The target is an FMN-binding domain protein from Halobacterium.

Target sequence: MSSDAPDDQPPADAGVRMTTTQVVAYLRRAGDGVLSLAGAPPLSVPMSFGVTDGPRLVFQCLFGPDSEKATRLSETDSASLVCYDRASPDDWASVVVTGEMAAVEHDAERQAAFAEHADTVSMNVFEEAAAELSVQWYELTPDSMSGRAGGHWTPPTTDDNG

Starting binder sequence: SERERAIREKEAELEELKRRFRELQERARRTPPGSEEAKEIKLMLRLTMNAIADVVAMIQKLRASPN

Here is the predicted structure of the unmutated complex.
């Protein structure tokens, strides 16, 4: 009998692990997260993304002049992405994806995934003229994906019949 | 040249798409979250951003072409 901890304390890893299916569905519904790119110091930026069938996260990056993001993406492929939300102490979710970023070709699958899933409400379209803008598609290939959620969190569905 | 004319046409299209995108953002700010109108506006934003990126890519391609 060695327990001196209160019985009603939440465990150190409070919440429930998401299945891989739940993680992917969560990412597709979120379409936006914080991308962290390796470096000294690391660069963390909000990014909109789509999710392919693989899954892979795809980014349609529209860069203005002197973009720090574009520079860092040219220097490193090591990245992580976090999505999270918290409506209440028991209704929360957090997903982390770790993997490698690569510049990729524009293609129909990536374009469709971005068009279907990315949260673009707050994206910057830049006032600069077209000569000062560039576009490059990037893809995060996951090495790992993990998610956790509070006990009252309702997972998104890929086929919601109610 | 025909290439320069094509670039100018795409630049005009880009500016119209940017204007449309900003108008949709304004509508989104005024629309109750979770409403059917908000879902429709979110879709229109996604399609418009995709069109913007396509036009920017086309301009880049046209400028990189010889002749």
């Amino acid at each position: 009998m060695s327990s001196d901890a209160p019985d009603d304390q939440p465990p150190a890893d409070a919440g429930v692990r998401m299945t891989t299916t739940q993680v992917v569905a969560y990412l597709r519904r979120a379409g936006d997260g914080v991308l962290s790119l390796a470096g000294a110091p690391p660069l963390s930026v909000p990014m909109s993304f789509g999710v392919t069938d693989g899954p892979r996260l795809v980014f349609q990056c529209l860069f203005g002049p002197d973009s720090e993001k574009a520079t860092r993406l040219s220097e490193t492929d090591s990245a992580s992405l976090v999505c999270y939300d918290r409506a209440s102490p028991d209704d929360w979710a957090s997903v982390v994806v770790t993997g490698e970023m690569a510049a990729v070709e524009h293609d129909a699958e990536r374009q469709a995934a971005f068009a279907e899933h990315a949260d673009t409400v707050s994206m910057n379209v830049f006032e600069e003229a077209a000569a000062e803008l560039s576009v490059q598609w990037y893809e995060l290939t996951p090495d790992s994906m993990s998610g956790r959620a509070g006990g009252h969190w309702t997972p998104p569905t890929t086929d919601d019949n109610g | 040249s025909e290439r320069e004319r094509a670039i100018r046409e795409k630049e005009a299209e880009l500016e119209e798409l940017k204007r449309r995108f900003r108008e949709l953002q304004e509508r989104a700010r005024r629309t109750p979250p979770g409403s059917e109108e908000a879902k429709e506006i979110k879709l229109m934003l996604r399609l418009t951003m995709n069109a913007i990126a396509d036009v920017v890519a086309m301009i880049q391609k046209l400028r990189a072409s010889p002749n």

All structures and outcomes here were computed from models of the binding interface, not measured.

## Step 1: Gln60Tyr

Gln60Tyr, on the binder's second helix, lowered predicted affinity. The glutamine had rested against target Ser134 and hydrogen-bonded to the backbone of Val135, both in a strand. The variant could not be placed reliably on the target, so a poor fit for the large ring is only a guess. The starting design remained the incumbent.

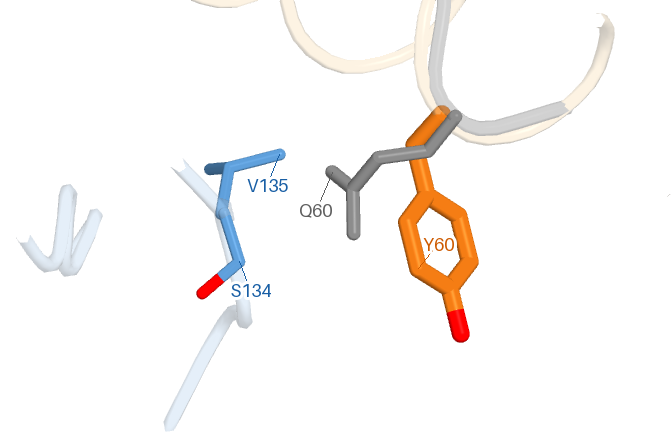
Gln60Tyr laid onto the earlier design's pose, with the old side chain in gray, the new one in orange, and target Ser134 and Val135 in blue. Dashes in these pictures mark polar contacts in a single prediction; the text counts only contacts that most of the models share.

## Step 2: Glu11Asp

On the binder's first helix, Glu11Asp left predicted affinity about the same. Both side chains only grazed target Ala130, so shortening the acid apparently had little to disturb in this design. Glutamate stayed.

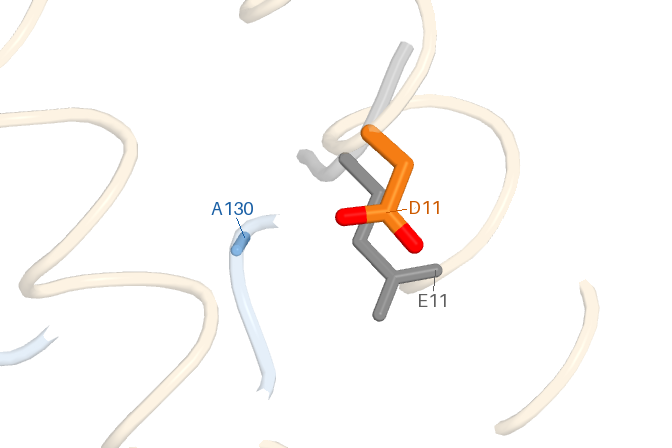
Glu11Asp beside target Ala130.

## Step 3: Leu45Glu

Predicted binding was weaker with Leu45Glu in the second helix, and the mutation was dropped. Leucine had made a hydrophobic contact with Val121 in a target loop, while the variant gave no trustworthy binding pose. A carboxylate is costly to strip of water and was probably a poor partner for valine.

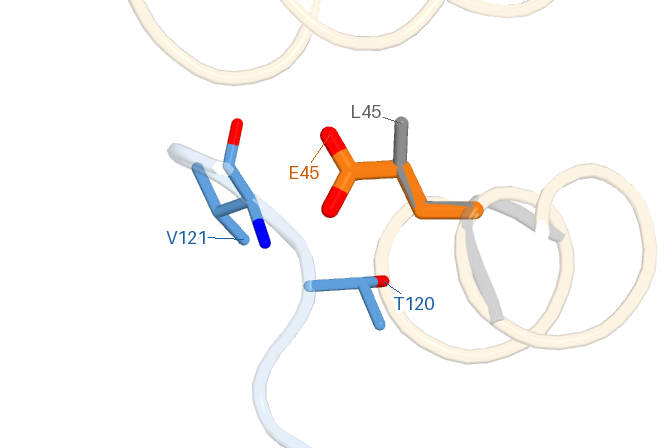
Leu45Glu laid onto the earlier design's pose, with target Thr120 and Val121.

## Step 4: Val56Phe

Val56Phe, also in the second helix, was inferior by the score. Valine had nestled among target Leu62, Leu133, Ser134 and Val135; with phenylalanine, the binder's placement was uncertain. This largely nonpolar patch may have room for a small branched side chain but not a ring. The incumbent kept valine.

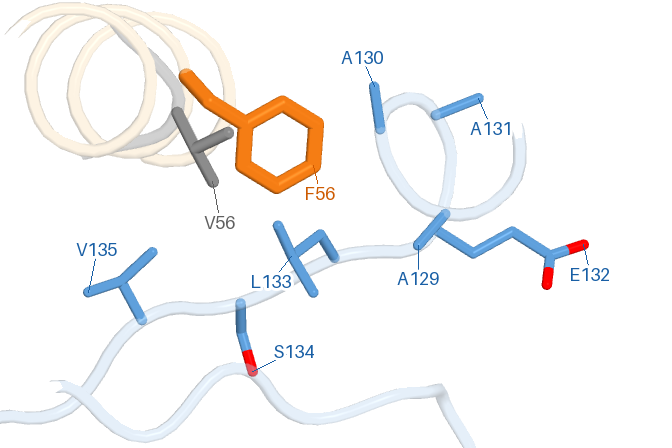
Val56Phe with the target stretch from Ala129 to Val135.

## Step 5: Asn50Ser

Asn50Ser, midway along the second helix, made little difference to predicted affinity and was not kept. Asparagine had hydrogen-bonded to target Gln60 and leaned on target Gln111. Serine bonded to Gln111 instead, while binder Asp54 lost its bond to that residue and binder Arg46 stopped packing against target Glu116. One polar arrangement seems to have substituted for another.

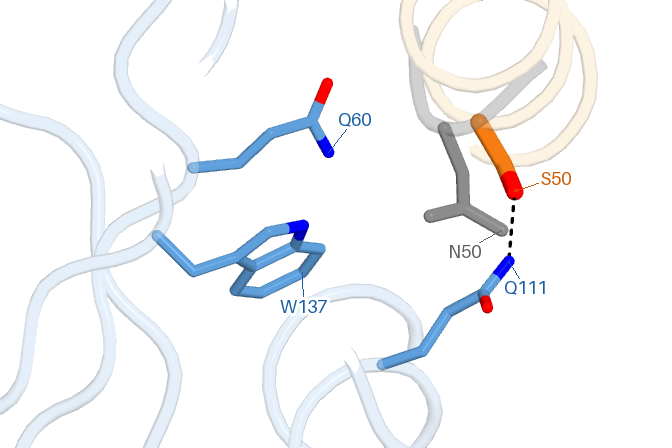
Asn50Ser with target Gln60, Gln111 and Trp137.

## Step 6: Ile59Val

Predicted affinity rose with Ile59Val, late in the second helix, and this variant became the incumbent. Isoleucine had only brushed target Ala130, whereas valine sat against both Ala130 and Ala131 in a helical segment. Binder Glu11 also gained contact with target Ala129 and Ala130, including a hydrogen bond to the Ala130 backbone.

Removing a methyl group plausibly let this end of the binder settle closer. That apparently outweighed lost packing of binder Phe21 with target Thr120, and of binder Arg46 with target Glu116 and His117.

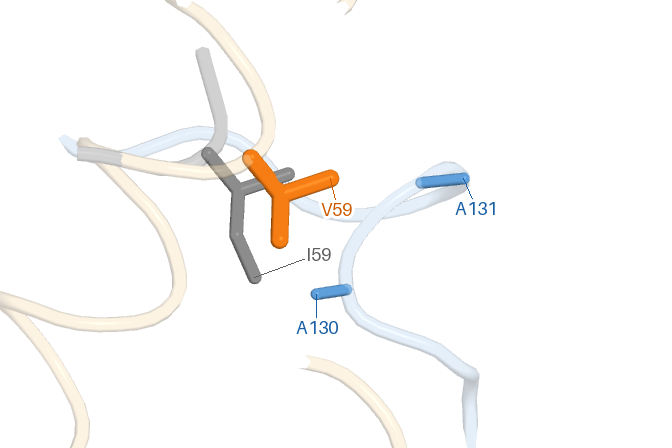
Ile59Val beside target Ala130 and Ala131.

## Step 7: Leu43Lys

Leu43Lys, early in the second helix, was expected to help and was carried forward with Val59. Neither residue touched the target consistently, so direct contacts do not explain the gain. Nearby, binder Lys42 picked up a salt bridge to target Asp119 and packing against Thr120, and binder Leu45 shifted from target Val121 to Thr120. Binder Gln25 lost its bond to the Val121 backbone. The benefit may have come from this rearrangement, or from added positive charge near an acidic stretch of the target.

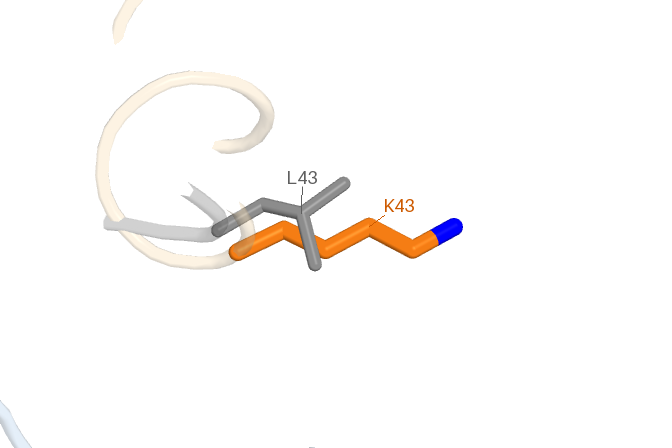
Leu43Lys, with no target residue close enough to be drawn.

## Step 8: Arg63Ser

With Arg63Ser, near the end of the second helix, predicted affinity fell. Arginine had lain against target Ala131 and hydrogen-bonded to its backbone. Serine made no lasting contact, presumably because its hydroxyl could not reach that far. Arginine was retained.

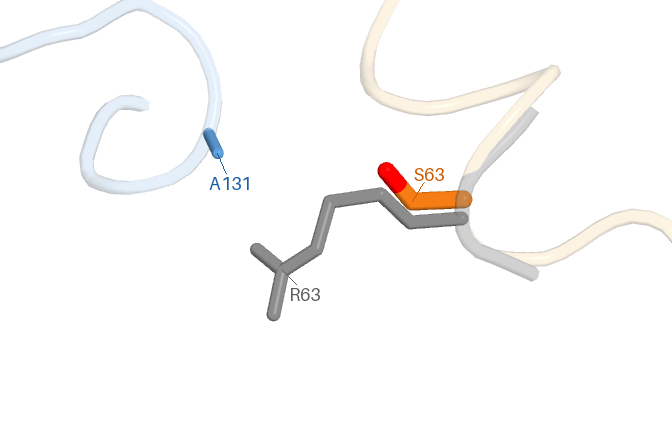
Arg63Ser beside target Ala131.

## Step 9: Gln60Glu

Binder Gln60Glu weakened predicted binding and was discarded. Glutamate still touched target Ser134 but lost the hydrogen bond to the Val135 backbone. It has nearly the shape of glutamine but cannot donate a hydrogen bond, which suggests that a donor matters here. Contacts also shifted farther away, including loss of the salt bridge from binder Lys42 to target Asp119.

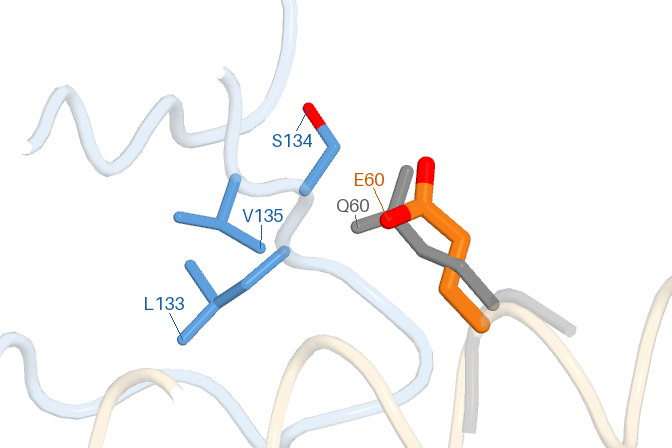
Gln60Glu with target Leu133, Ser134 and Val135.

## Step 10: Val59Ile

Val59Ile restored the starting residue, and predicted affinity fell sharply. The packing against target Ala130 and Ala131 disappeared, and binder Glu11 lost its contact with target Ala129 and its bonds to the Ala130 and Ala131 backbone. This mirrored step 6, supporting the idea that valine lets both binder helices engage this segment. Valine stayed.

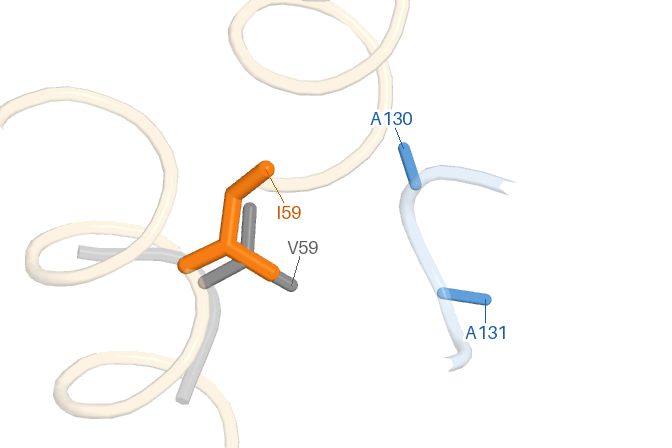
Val59Ile beside target Ala130 and Ala131.

## Step 11: Ala64Glu

Ala64Glu, at the far end of the second helix, was about level with the incumbent by the score and was not adopted. Neither residue had a stable target contact, so the added charge probably faced solvent. Binder Asn50 stopped packing against target Gln111, at no evident cost.

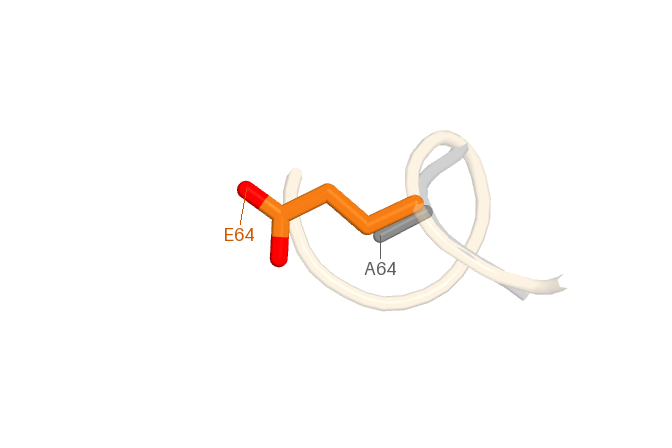
Ala64Glu, with no target residue near enough to show.

## Step 12: Glu11Tyr

Predicted binding was much weaker with Glu11Tyr, which was rejected. In the incumbent, glutamate lay against target Ala129 and Ala130 and hydrogen-bonded to the backbone of Ala130 and Ala131. Tyrosine only packed against Ala131, and binder Lys18, Arg22 and Lys42 lost contacts along the target loop.

A carboxylate suits the exposed backbone NH groups at the start of a helix, a role the ring probably could not fill. The neutral aspartate result in step 2 came before these bonds had formed.

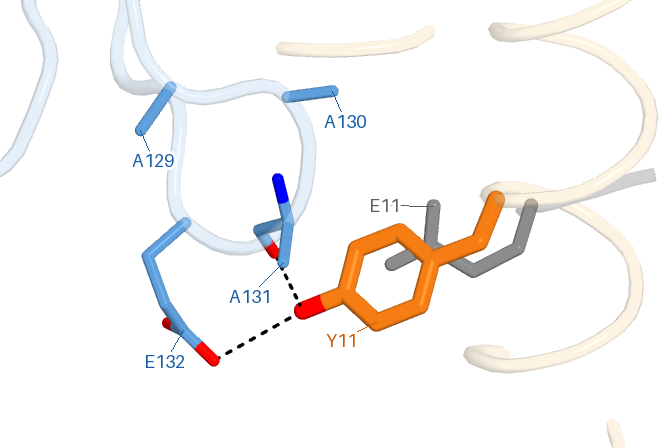
Glu11Tyr with target Ala129, Ala130, Ala131 and Glu132.

## Step 13: Gln60His

Binder Gln60His left predicted affinity essentially unchanged, so glutamine remained. Histidine gave up the contacts with target Ser134 and Val135, but hydrogen-bonded to the backbone of Ala130 and Leu133 and touched Ala131. Amid other shifts across the interface, these new bonds may have compensated. Histidine can donate a hydrogen bond, unlike glutamate, and is more compact than tyrosine.

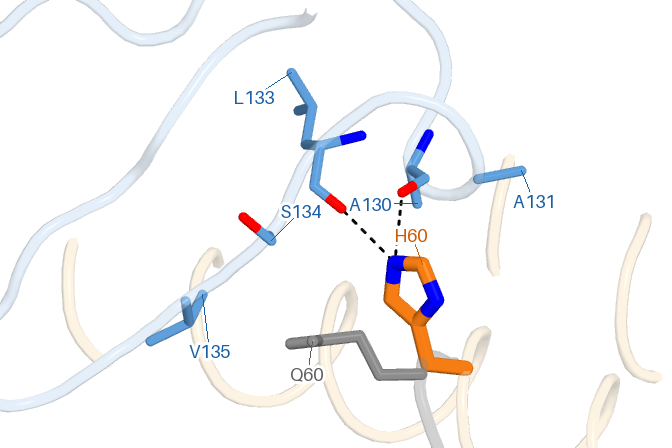
Gln60His with target Ala130, Ala131 and Leu133 to Val135.

## Step 14: Lys42Arg

Lys42Arg, early in the second helix, was expected neither to help nor to hurt. Arginine preserved the packing against target Thr120 but exchanged the Asp119 salt bridge for a hydrogen bond to the backbone of Gly162, the target's last residue. The trade appears to have been even, and the incumbent kept lysine.

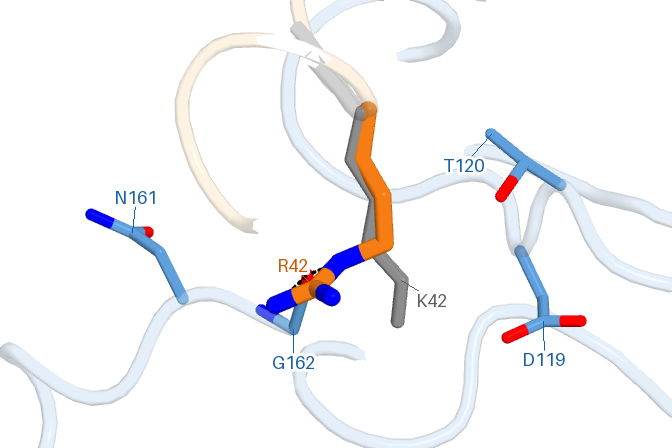
Lys42Arg with target Asp119, Thr120, Asn161 and Gly162.

## Step 15: Leu45Phe

Leu45Phe was far inferior by the score and was set aside. Leucine had been resting on target Thr120, whereas phenylalanine contacted Val121. Elsewhere, binder Phe21 came away from target Met123, binder Arg22 from target Val125, and binder Lys42 lost its salt bridge to target Asp119. The ring probably disturbed the fit of the whole loop. Together with step 3, this suggests that both size and hydrophobicity matter here.

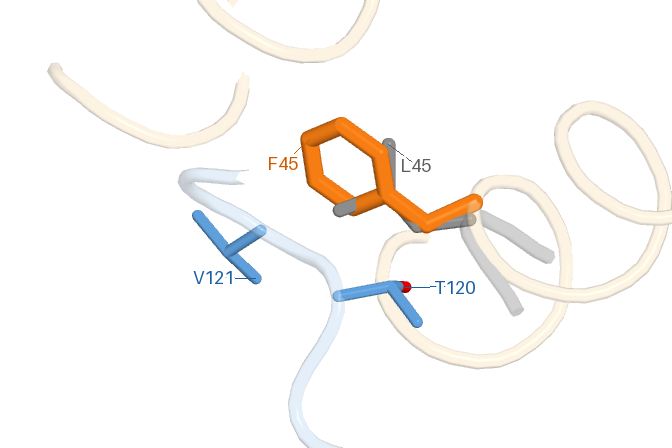
Leu45Phe beside target Thr120 and Val121.

## Step 16: Asp54Ile

Predicted affinity was lower with Asp54Ile in the second helix. Aspartate had hydrogen-bonded to target His106 and Gln111. Isoleucine cannot make such side-chain bonds and found no steady contact in their place, while binder Asn50 lost its bond to the Gln111 backbone. This patch appears to prefer a polar partner, and aspartate stayed.

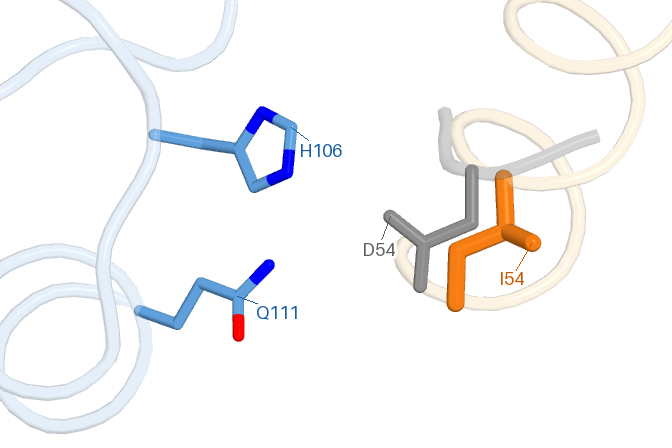
Asp54Ile with target His106 and Gln111.

## Step 17: Arg22Leu

Arg22Leu, in the first helix, was expected to hurt and went no further. Leucine packed against target Val125 as arginine had, but the salt bridge to target Glu127 was gone. Losing the charge pair is the likeliest explanation, although the contacts of binder Lys42 and Arg46 also changed.

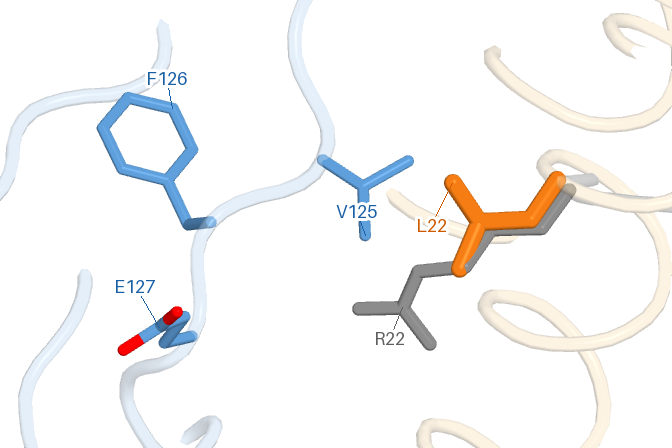
Arg22Leu with target Val125, Phe126 and Glu127.

## Step 18: Arg46Tyr

Arg46Tyr, in the second helix, gave weaker predicted binding and left the incumbent in place. Arginine had contacted target Ala115 and Ala118 and bonded to the Ala118 backbone. Tyrosine instead lay against target Phe114 and Ala115 and hydrogen-bonded to Gln111. The binder gained contacts with target Val121, but its Lys42 lost hold of target Asp119 and Thr120, and its Asn50 lost the bond to the Gln111 backbone. Accommodating the ring may have cost more than its contacts returned.

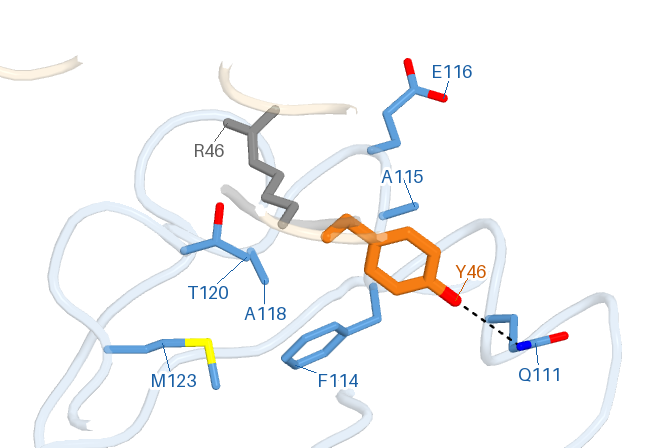
Arg46Tyr amid target residues including Gln111, Phe114, Ala115 and Ala118.

## Step 19: Arg46Ala

Predicted affinity rose greatly with Arg46Ala, which became the incumbent. Alanine kept only the contact with Ala115, on a target helix. Binder Phe21 traded target Met123 for Thr120, and binder Gln25 regained its bond to the target Val121 backbone. Binder Lys42 bonded to the backbone of target Arg29, losing its Asp119 salt bridge and Thr120 packing.

A small side chain may let the helices sit together more comfortably than arginine or tyrosine allows. Some of the same shifts accompanied tyrosine, however, so the contacts alone do not explain the size of the gain.

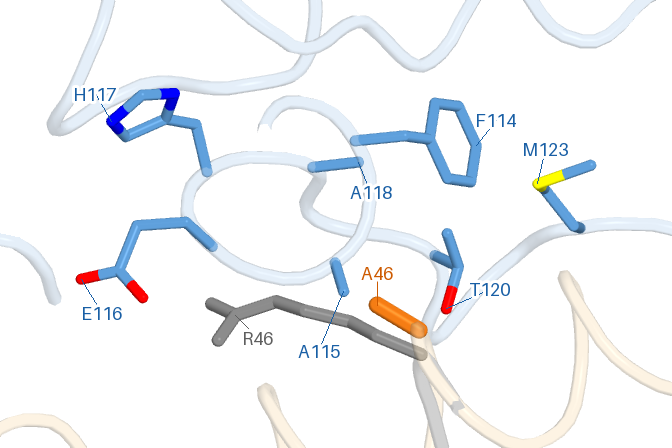
Arg46Ala amid target Phe114 to Ala118, Thr120 and Met123.

## The final design and what the target wants

The best design carried Leu43Lys/Arg46Ala/Ile59Val. Its predicted affinity was far higher than that of the starting design, and its interface was modelled with confidence.

Final binder sequence: SERERAIREKEAELEELKRRFRELQERARRTPPGSEEAKEIKKMLALTMNAIADVVAMVQKLRASPN

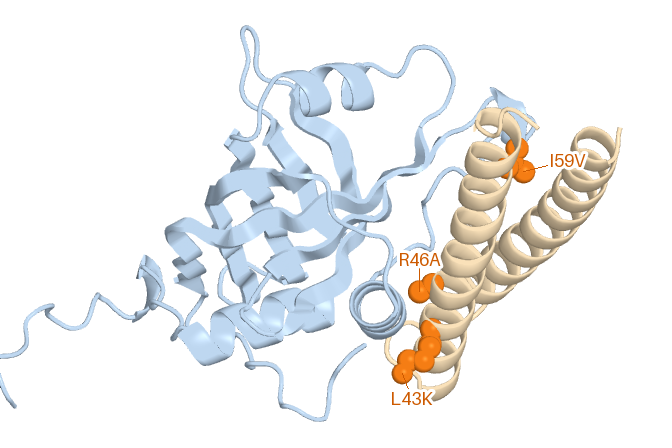
The whole final complex, with the target in pale blue, the binder in pale orange, and side chains that differ from the start as orange spheres.

Along target Ala129 to Val135, the predictions favor compact hydrophobic residues surrounded by polar ones that reach the target backbone. On the binder, that means valine at 56 and 59, glutamate at 11, a long donor such as arginine at 63, and glutamine or histidine at 60.

Against the target loop from Asp119 to Glu128, they favor a medium aliphatic residue like leucine at binder position 45 and a positive charge at 22 to pair with target Glu127. Binder Lys18, Phe21, Gln25 and Met49 also held this loop in the model, though they were never mutated. Lysine and arginine did about equally well at 42.

Facing the target helix from Gln111 to His117, the predictions favor alanine at binder position 46, hydrogen-bonding residues at 50 and 54, and lysine at 43, which formed a salt bridge with target Glu116 in the final model.

They argue most consistently against added bulk: tyrosine at 11, 46 or 60, phenylalanine at 45 or 56, and even isoleucine at 59 all lowered predicted affinity. They also disfavor glutamate at 45 or 60, and mutations that remove the salt bridge or hydrogen bonds made from 22, 54 and 63.